# Substitutions in a minibinder against YgiN

The binder covered a largely helical surface of the Streptomyces quinol monooxygenase YgiN, where prolines, alanines and leucines lay among charged and polar side chains. Every structure and outcome here was computed rather than measured, so each effect on binding should be read as a prediction.

Target: MSRLNHLCEPVDGVEADRSGIASAPFRHAGVAGERQEADMRKTLLAEFTVLPGSAEHVAELVEDYAVRVREEPGNLAFEVYTKEAAPLAYCIFEVYTDEAAFRAHLAAPYGPPFNAALQPLIEEKESVLTFLSPLDR

Starting minibinder, 91 residues: NNSSKSRSVPEMLQELFQAIGETPEMKGALIEALDEYGVKFYVKLIEKLYEFALKQIEENPEITVEELLELADEFIDKKLEEKKKEEEENQ

This is the structural model for those sequences.
């Protein structure tokens, strides 16, 4: 049970070789395509806290942005939450098909203006990003 | 990601918008525009400011964030004055 908490990396690849497995792109021939796609996904949380008085403005701003992001070919998820105990605290769950899809998202022309529009309305200097690994791959 | 590294164009633009947010007059003008004219106008204003700043950096690669901030202040003031006149003409 406790091993799952520190084994967020590919189970079959890393633990078997201490580093020699680094030369192999995947572990299972029968599921190579599906595993490779799932192992290459970019998953992250974006978090920020809205300043008092800006809640309705930020909600509208994020809604408009989310429509654009969800239309990206490589975006698999863009799910917007606020915390129940802290309704000004945003948590956005994002999934992209792979590193290239995430880089395309970062290069999208609407991203930097959205971040610039958001910045004066939040407590943080910028959205805080936390990249995630799935527990089961 | 960009805290201690050499400034790139994206880093300069991020620093510009941080400086705007730390400049009470400029931040206040943007928030007033948001309150007065709504989110769609506000987003368009920010997009145009971003494009303007990119052009300034392209035309003067030696430009400083302080110089960009002064130009941004003038740009914002001009756009808000244009919007105000547009609203008065539609009355």
């Amino acid at each position: 049970m406790s091993r799952l908490n520190h084994l967020c990396e590919p189970v079959d690849g890393v633990e078997a070789d201490r580093s020699g497995i680094a030369s192999a792109p995947f572990r299972h021939a029968g599921v190579a395509g599906e595993r490779q796609e799932a192992d290459m996904r970019k998953t992250l949380l974006a978090e920020f806290t809205v300043l008092p008085g800006s809640a309705e403005h930020v909600a509208e701003l994020v809604e408009d942005y989310a429509v654009r992001v969800r239309e990206e070919p490589g975006n698999l998820a863009f799910e917007v939450y606020t915390k129940e105990a802290a309704p000004l605290a945003y948590c956005i769950f994002e999934v992209y098909t792979d590193e290239a899809a995430f880089r395309a998202h970062l290069a999208a022309p609407y991203g930097p203006p959205f971040n610039a529009a958001l910045q004066p309305l939040i407590e943080e200097k910028e959205s805080v990003l936390t990249f995630l690994s799935p527990l089961d791959r | 990601n960009n805290s201690s590294k050499s400034r790139s164009v994206p880093e300069m633009l991020q620093e510009l918008f941080q400086a705007i947010g730390e400049t009470p007059e400029m931040k206040g003008a943007l928030i007033e525009a948001l309150d007065e004219y709504g989110v769609k106008f506000y987003v368009k204003l920010i997009e145009k400011l971003y494009e303007f700043a990119l052009k300034q950096i392209e035309e003067n690669p030696e430009i400083t964030v302080e110089e960009l901030l002064e130009l941004a202040d003038e740009f914002i003031d001009k756009k808000l004055e244009e919007k105000k006149k547009e609203e008065e003409e539609n009355q």

Binder helix 1 ran past target Ala116 to the loop residues Lys125 and Glu126. Helix 2 met target His57, Pro120 and Leu121, while helix 3 reached from target Glu60 and Leu61 to the stretch between Pro112 and Ala117. Each variant was built on and compared with the incumbent, the best design so far.

## Variant 1: Y42H, Y50F

With Y42H and Y50F, the binder's engagement with the target was predicted to be severely impaired. Binder Tyr42 had rested against target Ala117 and hydrogen-bonded to its backbone, while binder Tyr50 had covered target Pro112. The variant could not be placed reliably. Histidine may have been too short to replace the tyrosine, but neither substitution was tested alone.

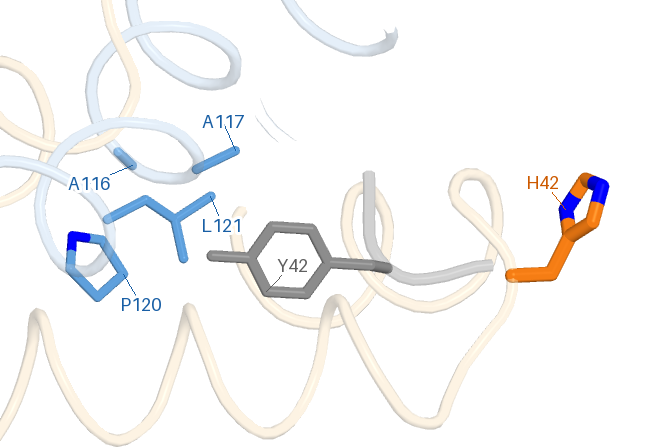
Y42H, overlaid on the earlier pose, with the old side chain gray, the new one orange, and target Ala116, Ala117, Pro120 and Leu121 blue. Only one of the repeated predictions is pictured each time, with dashes for its possible hydrogen bonds; the description keeps to bonds found in a majority of the models.

## Variant 2: N2Q, Y42L, Y50K

The variant carrying N2Q, Y42L and Y50K showed a large loss in computed affinity. Binder Asn2, in a loop, had made no stable contact, so the two lost tyrosines were the likelier cause. Leucine lacks a hydroxyl for the target Ala117 backbone, and lysine offers no ring to target Pro112. No dependable binding geometry emerged.

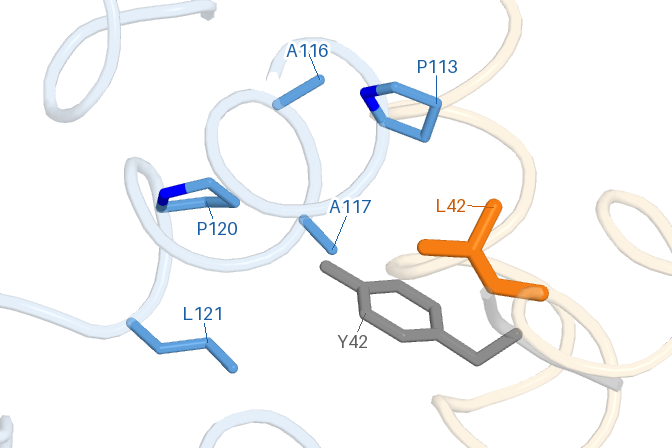
Y42L beside target Pro113, Ala116, Ala117, Pro120 and Leu121.

## Variant 3: F17I, E47Q

The predicted affinity conferred by F17I and E47Q trailed the incumbent's by a wide margin. Binder Ile17 still lay against target Ala116 and also reached Gln119. Binder Gln47 lost the glutamate's salt bridge to target Arg68 and only grazed Pro113. The missing charge, the missing aromatic ring or both could have been responsible.

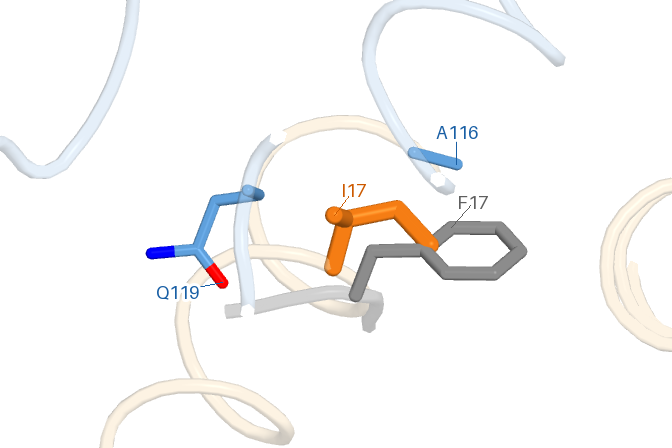
F17I with target Ala116 and Gln119.

## Variant 4: K27R, E47D

Introducing K27R and E47D sharply decreased modelled affinity. Binder Lys27 had leaned on target Pro120, and binder Glu47 had paired with target Arg68. Both substitutions preserved charge, yet the binder's placement became uncertain, suggesting that side-chain length or shape mattered at one or both sites.

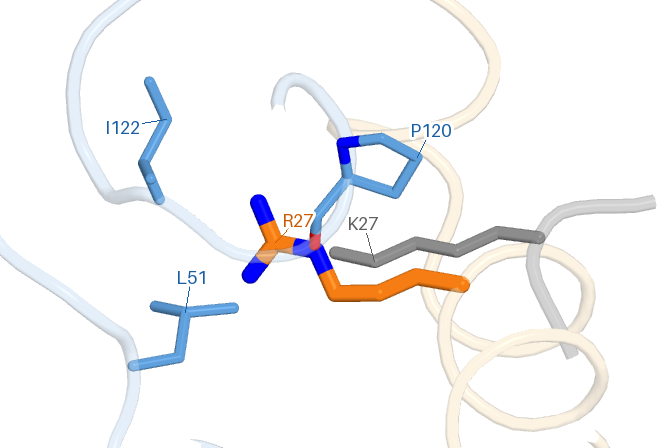
K27R near target Leu51, Pro120 and Ile122.

## Variant 5: Q14K, V43S

Once the binder took on Q14K and V43S, its predicted engagement was enhanced. On helix 1, the hydrogen bond from Gln14 to target Glu126 became a salt bridge from Lys14. Binder position 43 only brushed target Leu61 as either valine or serine. The charge pair was thus the more plausible explanation, though it was not isolated. Both substitutions were carried forward.

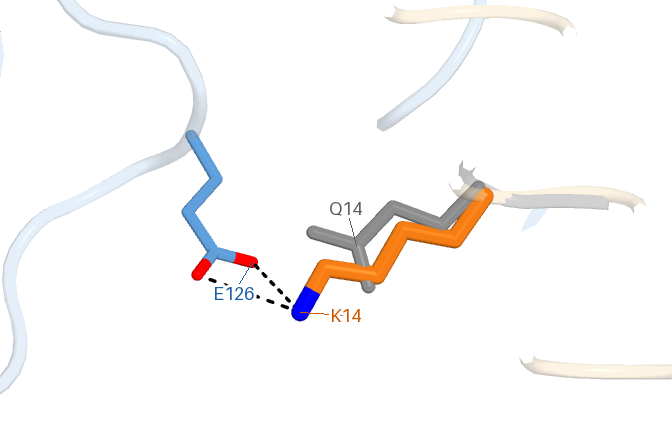
Q14K with target Glu126.

## Variant 6: G21N, Y50W, K79E

The combination of G21N, Y50W and K79E registered a gain in computed affinity. Binder Trp50 extended the tyrosine's coverage of target Pro112 to Pro113 and Ala116, a nonpolar patch suited to a broad ring. Where binder Gly21 had hardly met the target, Asn21 hydrogen-bonded to target Gln119 and settled against it and Pro120.

Binder position 79, on helix 4, had no lasting contact before or after, and binder Glu22 lost its salt bridge to target Lys125. The added contacts probably outweighed that loss. All three substitutions entered the incumbent.

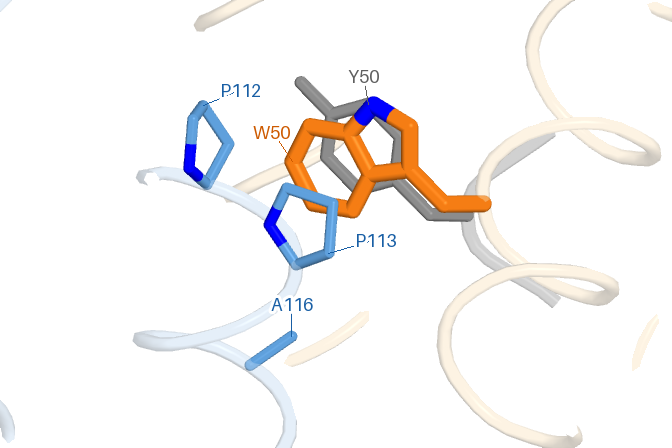
Y50W with target Pro112, Pro113 and Ala116.

## Variant 7: V9A, Q18N

The affinity predicted for V9A with Q18N exceeded the incumbent's. On binder helix 1, Gln18 had only skimmed target Gln119, whereas Asn18 formed a hydrogen bond to it. Binder position 9 made no steady contact in either form, so a better placed amide was the simplest reading, although an indirect effect of Ala9 remained possible. Both substitutions were kept.

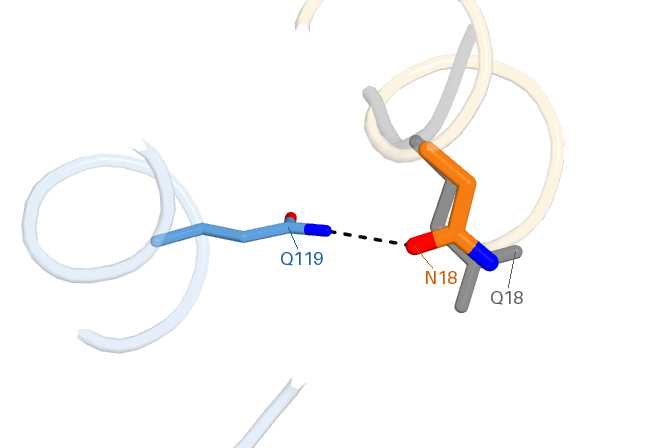
Q18N with target Gln119.

## Variant 8: I46L, E47M

Introducing I46L and E47M into helix 3 greatly decreased predicted affinity. Binder Leu46 met target Ala116 and Ala117 as isoleucine had. Binder Met47 pressed against target Pro113, which Glu47 by now scarcely reached, and binder Asp35 gained a hydrogen bond to target His57. However, binder Trp50 lost contact with target Ala116, hinting that the new neighbours disturbed its fit.

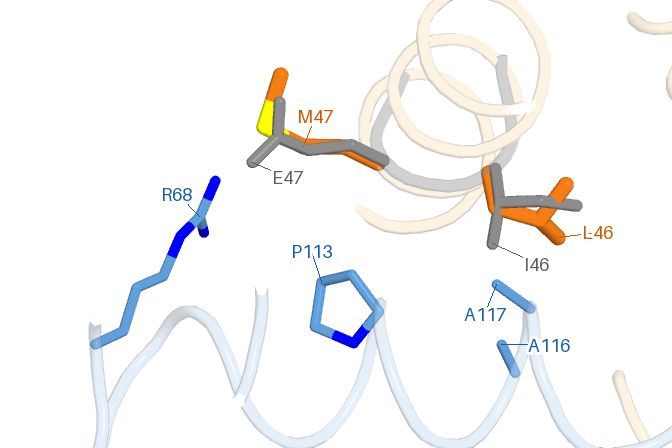
I46L and E47M with target Arg68, Pro113, Ala116 and Ala117.

## Variant 9: K14H, N18H, V39N

With K14H, N18H and V39N, engagement was expected to be badly impaired. Binder His14 gave up the salt bridge to target Glu126, and binder His18 traded the hydrogen bond to target Gln119 for contact with Lys125. Binder Asn39 hydrogen-bonded to target Glu60 but lost the valine's packing against target His57 and Leu61.

Elsewhere, binder Ile31 reached target Pro120, but binder Lys40 lost its salt bridge to target Asp64 and binder Trp50 left target Ala116. No single substitution could be blamed.

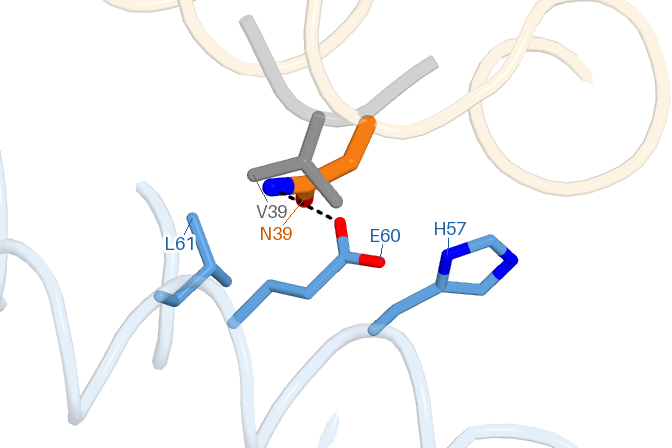
V39N with target His57, Glu60 and Leu61.

## Variant 10: K14Q, L34W

The K14Q and L34W variant showed a large loss in modelled affinity. Returning binder position 14 to glutamine removed its contact with target Glu126. On helix 2, Trp34 retained target His57 and Leu121, added Leu61 and hydrogen-bonded to Glu60. Binder Asp35 and Glu47 also gained contacts, while binder Val39 lost target His57. These additions apparently could not offset the missing salt bridge, the bulk of tryptophan, or both.

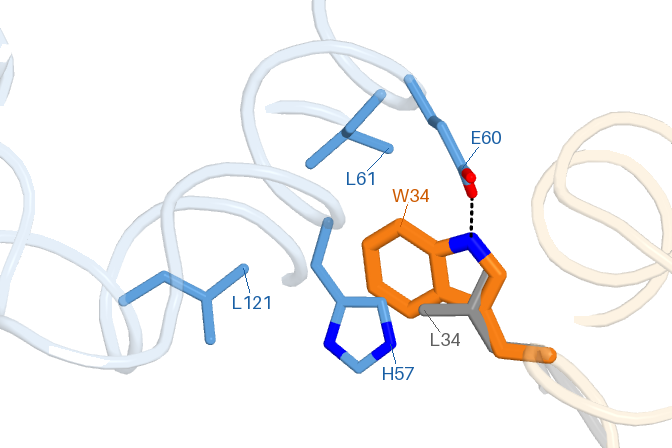
L34W with target His57, Glu60, Leu61 and Leu121, the old binder overlaid on the new pose.

## Variant 11: N21L, E22W

The computed affinity conferred by N21L and E22W fell far below the incumbent's. There, binder Asn21 lay against target Gln119 and Pro120, and binder Glu22 had recovered its salt bridge to target Lys125. The variant yielded no trustworthy pose. Two hydrophobic side chains may have been a poor match for this partly polar edge.

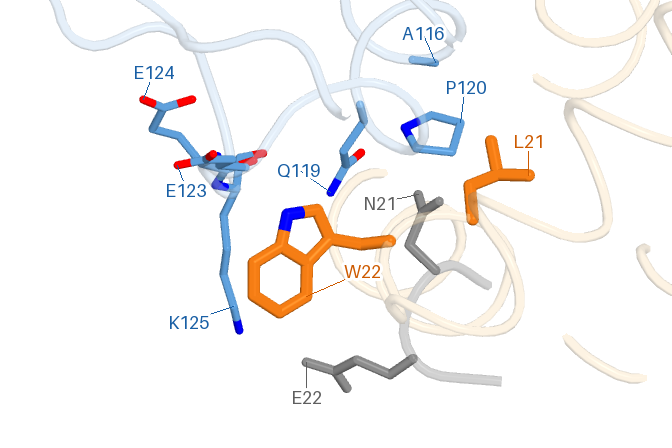
N21L and E22W, overlaid on the earlier pose, near target Gln119, Pro120, Glu123, Glu124 and Lys125.

## Variant 12: F17M, N21G

Introducing F17M and N21G lowered predicted affinity steeply. Binder Met17 kept the contact with target Ala116, but binder Gly21 lost the asparagine's packing against target Gln119 and Pro120. Binder Asn18 also lost its hydrogen bond to target Gln119, although binder Asp35 gained one to target His57. The two asparagines may have supported each other, but losing the phenylalanine ring could also have contributed.

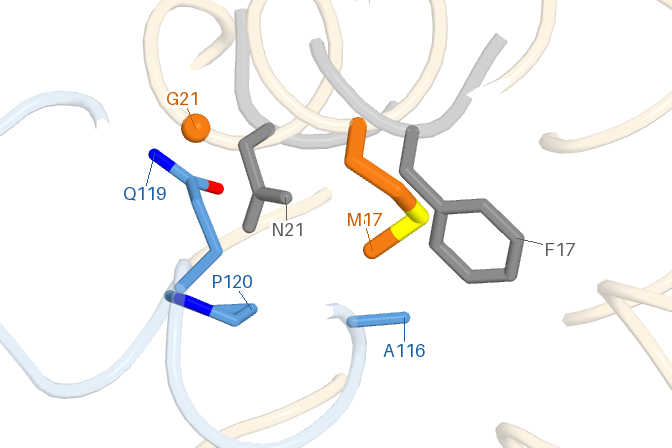
F17M and N21G with target Ala116, Gln119 and Pro120.

## Variant 13: L34A, K40R

When the binder took on L34A and K40R, its predicted engagement was impaired. Binder Arg40 preserved the salt bridge to target Asp64, while binder Ala34 still touched target His57 but no longer reached Leu121. Binder Asn21 slipped off target Gln119, and binder Asp35 gained a hydrogen bond to target His57. Reduced hydrophobic packing at position 34 seemed the likelier cost.

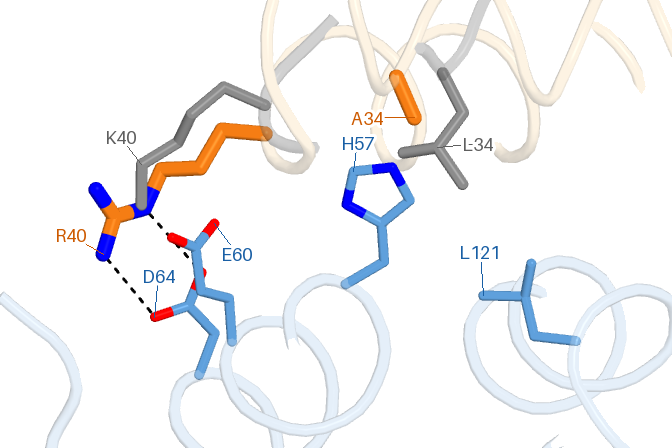
L34A and K40R with target His57, Glu60, Asp64 and Leu121.

## Variant 14: F17R, N21P, V39A

Together, F17R, N21P and V39A produced a large loss in computed affinity. Binder Arg17 lay along target Ala116 and Gln119 and took over the Glu126 salt bridge from binder Lys14. Binder Pro21 made little contact and, lacking a backbone NH, may have distorted helix 1. Binder Ala39 fell short of target His57, and binder Lys27 left target Pro120. A restored salt bridge between binder Glu47 and target Arg68 did not rescue the variant.

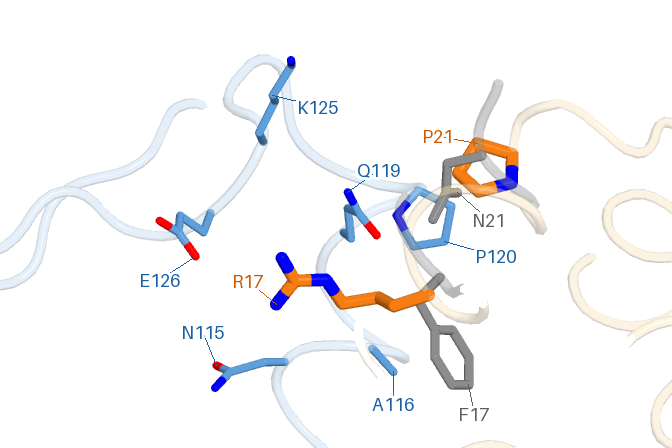
F17R and N21P with target Asn115, Ala116, Gln119, Pro120, Lys125 and Glu126.

## Variant 15: D35V, E47K

The affinity modelled for D35V with E47K lagged far behind the incumbent's. Before and after, binder positions 35 and 47 only grazed target His57 and Pro113, respectively, so their own contacts did not explain the result. Binder Lys40 did lose its salt bridge to target Asp64, and target Arg68 may have repelled the new lysine.

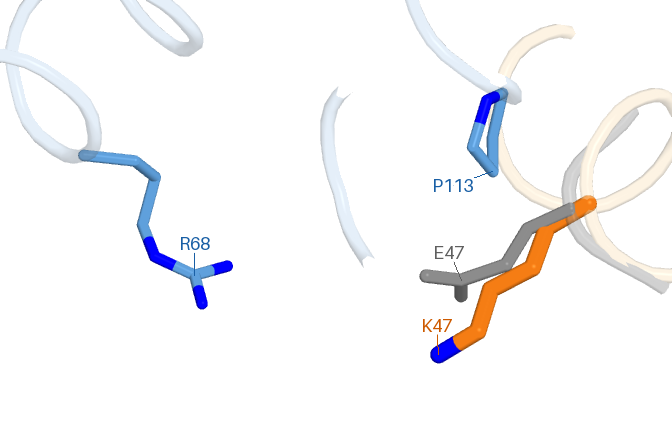
E47K with target Arg68 and Pro113.

## Variant 16: L34D, Y42H

Introducing L34D and Y42H strongly decreased predicted affinity. Binder Leu34 had nestled against target His57 and Leu121, a costly place to bury a charge, and binder Tyr42 had hydrogen-bonded to the target Ala117 backbone. As in the other variants lacking Tyr42, no reliable complex emerged, though that residue was never changed alone.

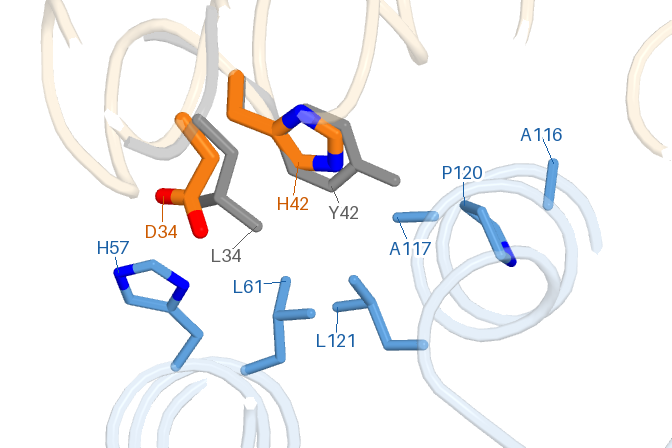
L34D and Y42H, overlaid on the earlier pose, near target His57, Leu61, Ala117 and Leu121.

## The final design

Variant 7 was the overall best, with predicted binding far better than the starting design's. It carried V9A, Q14K, Q18N, G21N, V43S, Y50W and K79E.

Final sequence: NNSSKSRSAPEMLKELFNAINETPEMKGALIEALDEYGVKFYSKLIEKLWEFALKQIEENPEITVEELLELADEFIDKELEEKKKEEEENQ

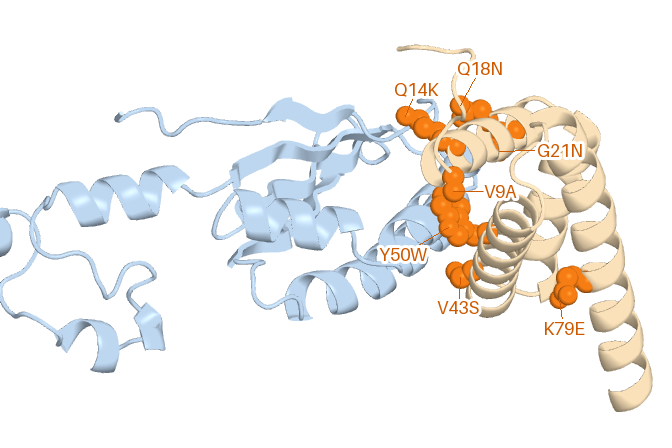
The final complex, with the target pale blue, the binder pale orange and side chains that differ from the start as orange spheres.

## What the predictions favored

Because substitutions came in groups, preferences at single positions remained inferences. Over the target's nonpolar stretch, the predictions favored a broad aromatic at binder position 50 against target Pro112, Pro113 and Ala116, and a tyrosine at binder position 42 bonded to the target Ala117 backbone. Binder Phe17 and Ile46 covered target Ala116, while the medium-sized aliphatics Leu34 and Val39 suited the patch formed by target His57, Leu61 and Leu121.

Around that core, they favored short amides at binder positions 18 and 21 beside target Gln119, with binder Lys27 along target Pro120. Complementary charges completed the interface: binder Lys14, Glu22 and Lys40 faced target Glu126, Lys125 and Asp64, respectively.

The predictions argued against replacing binder Tyr42 or Phe17, making Leu34 smaller, larger or charged, and giving up Lys14 or Asn21. Every variant that replaced binder Glu47 also fared much worse, despite its slight contact in the final model. New contacts were no guarantee of better predicted binding when established ones were lost.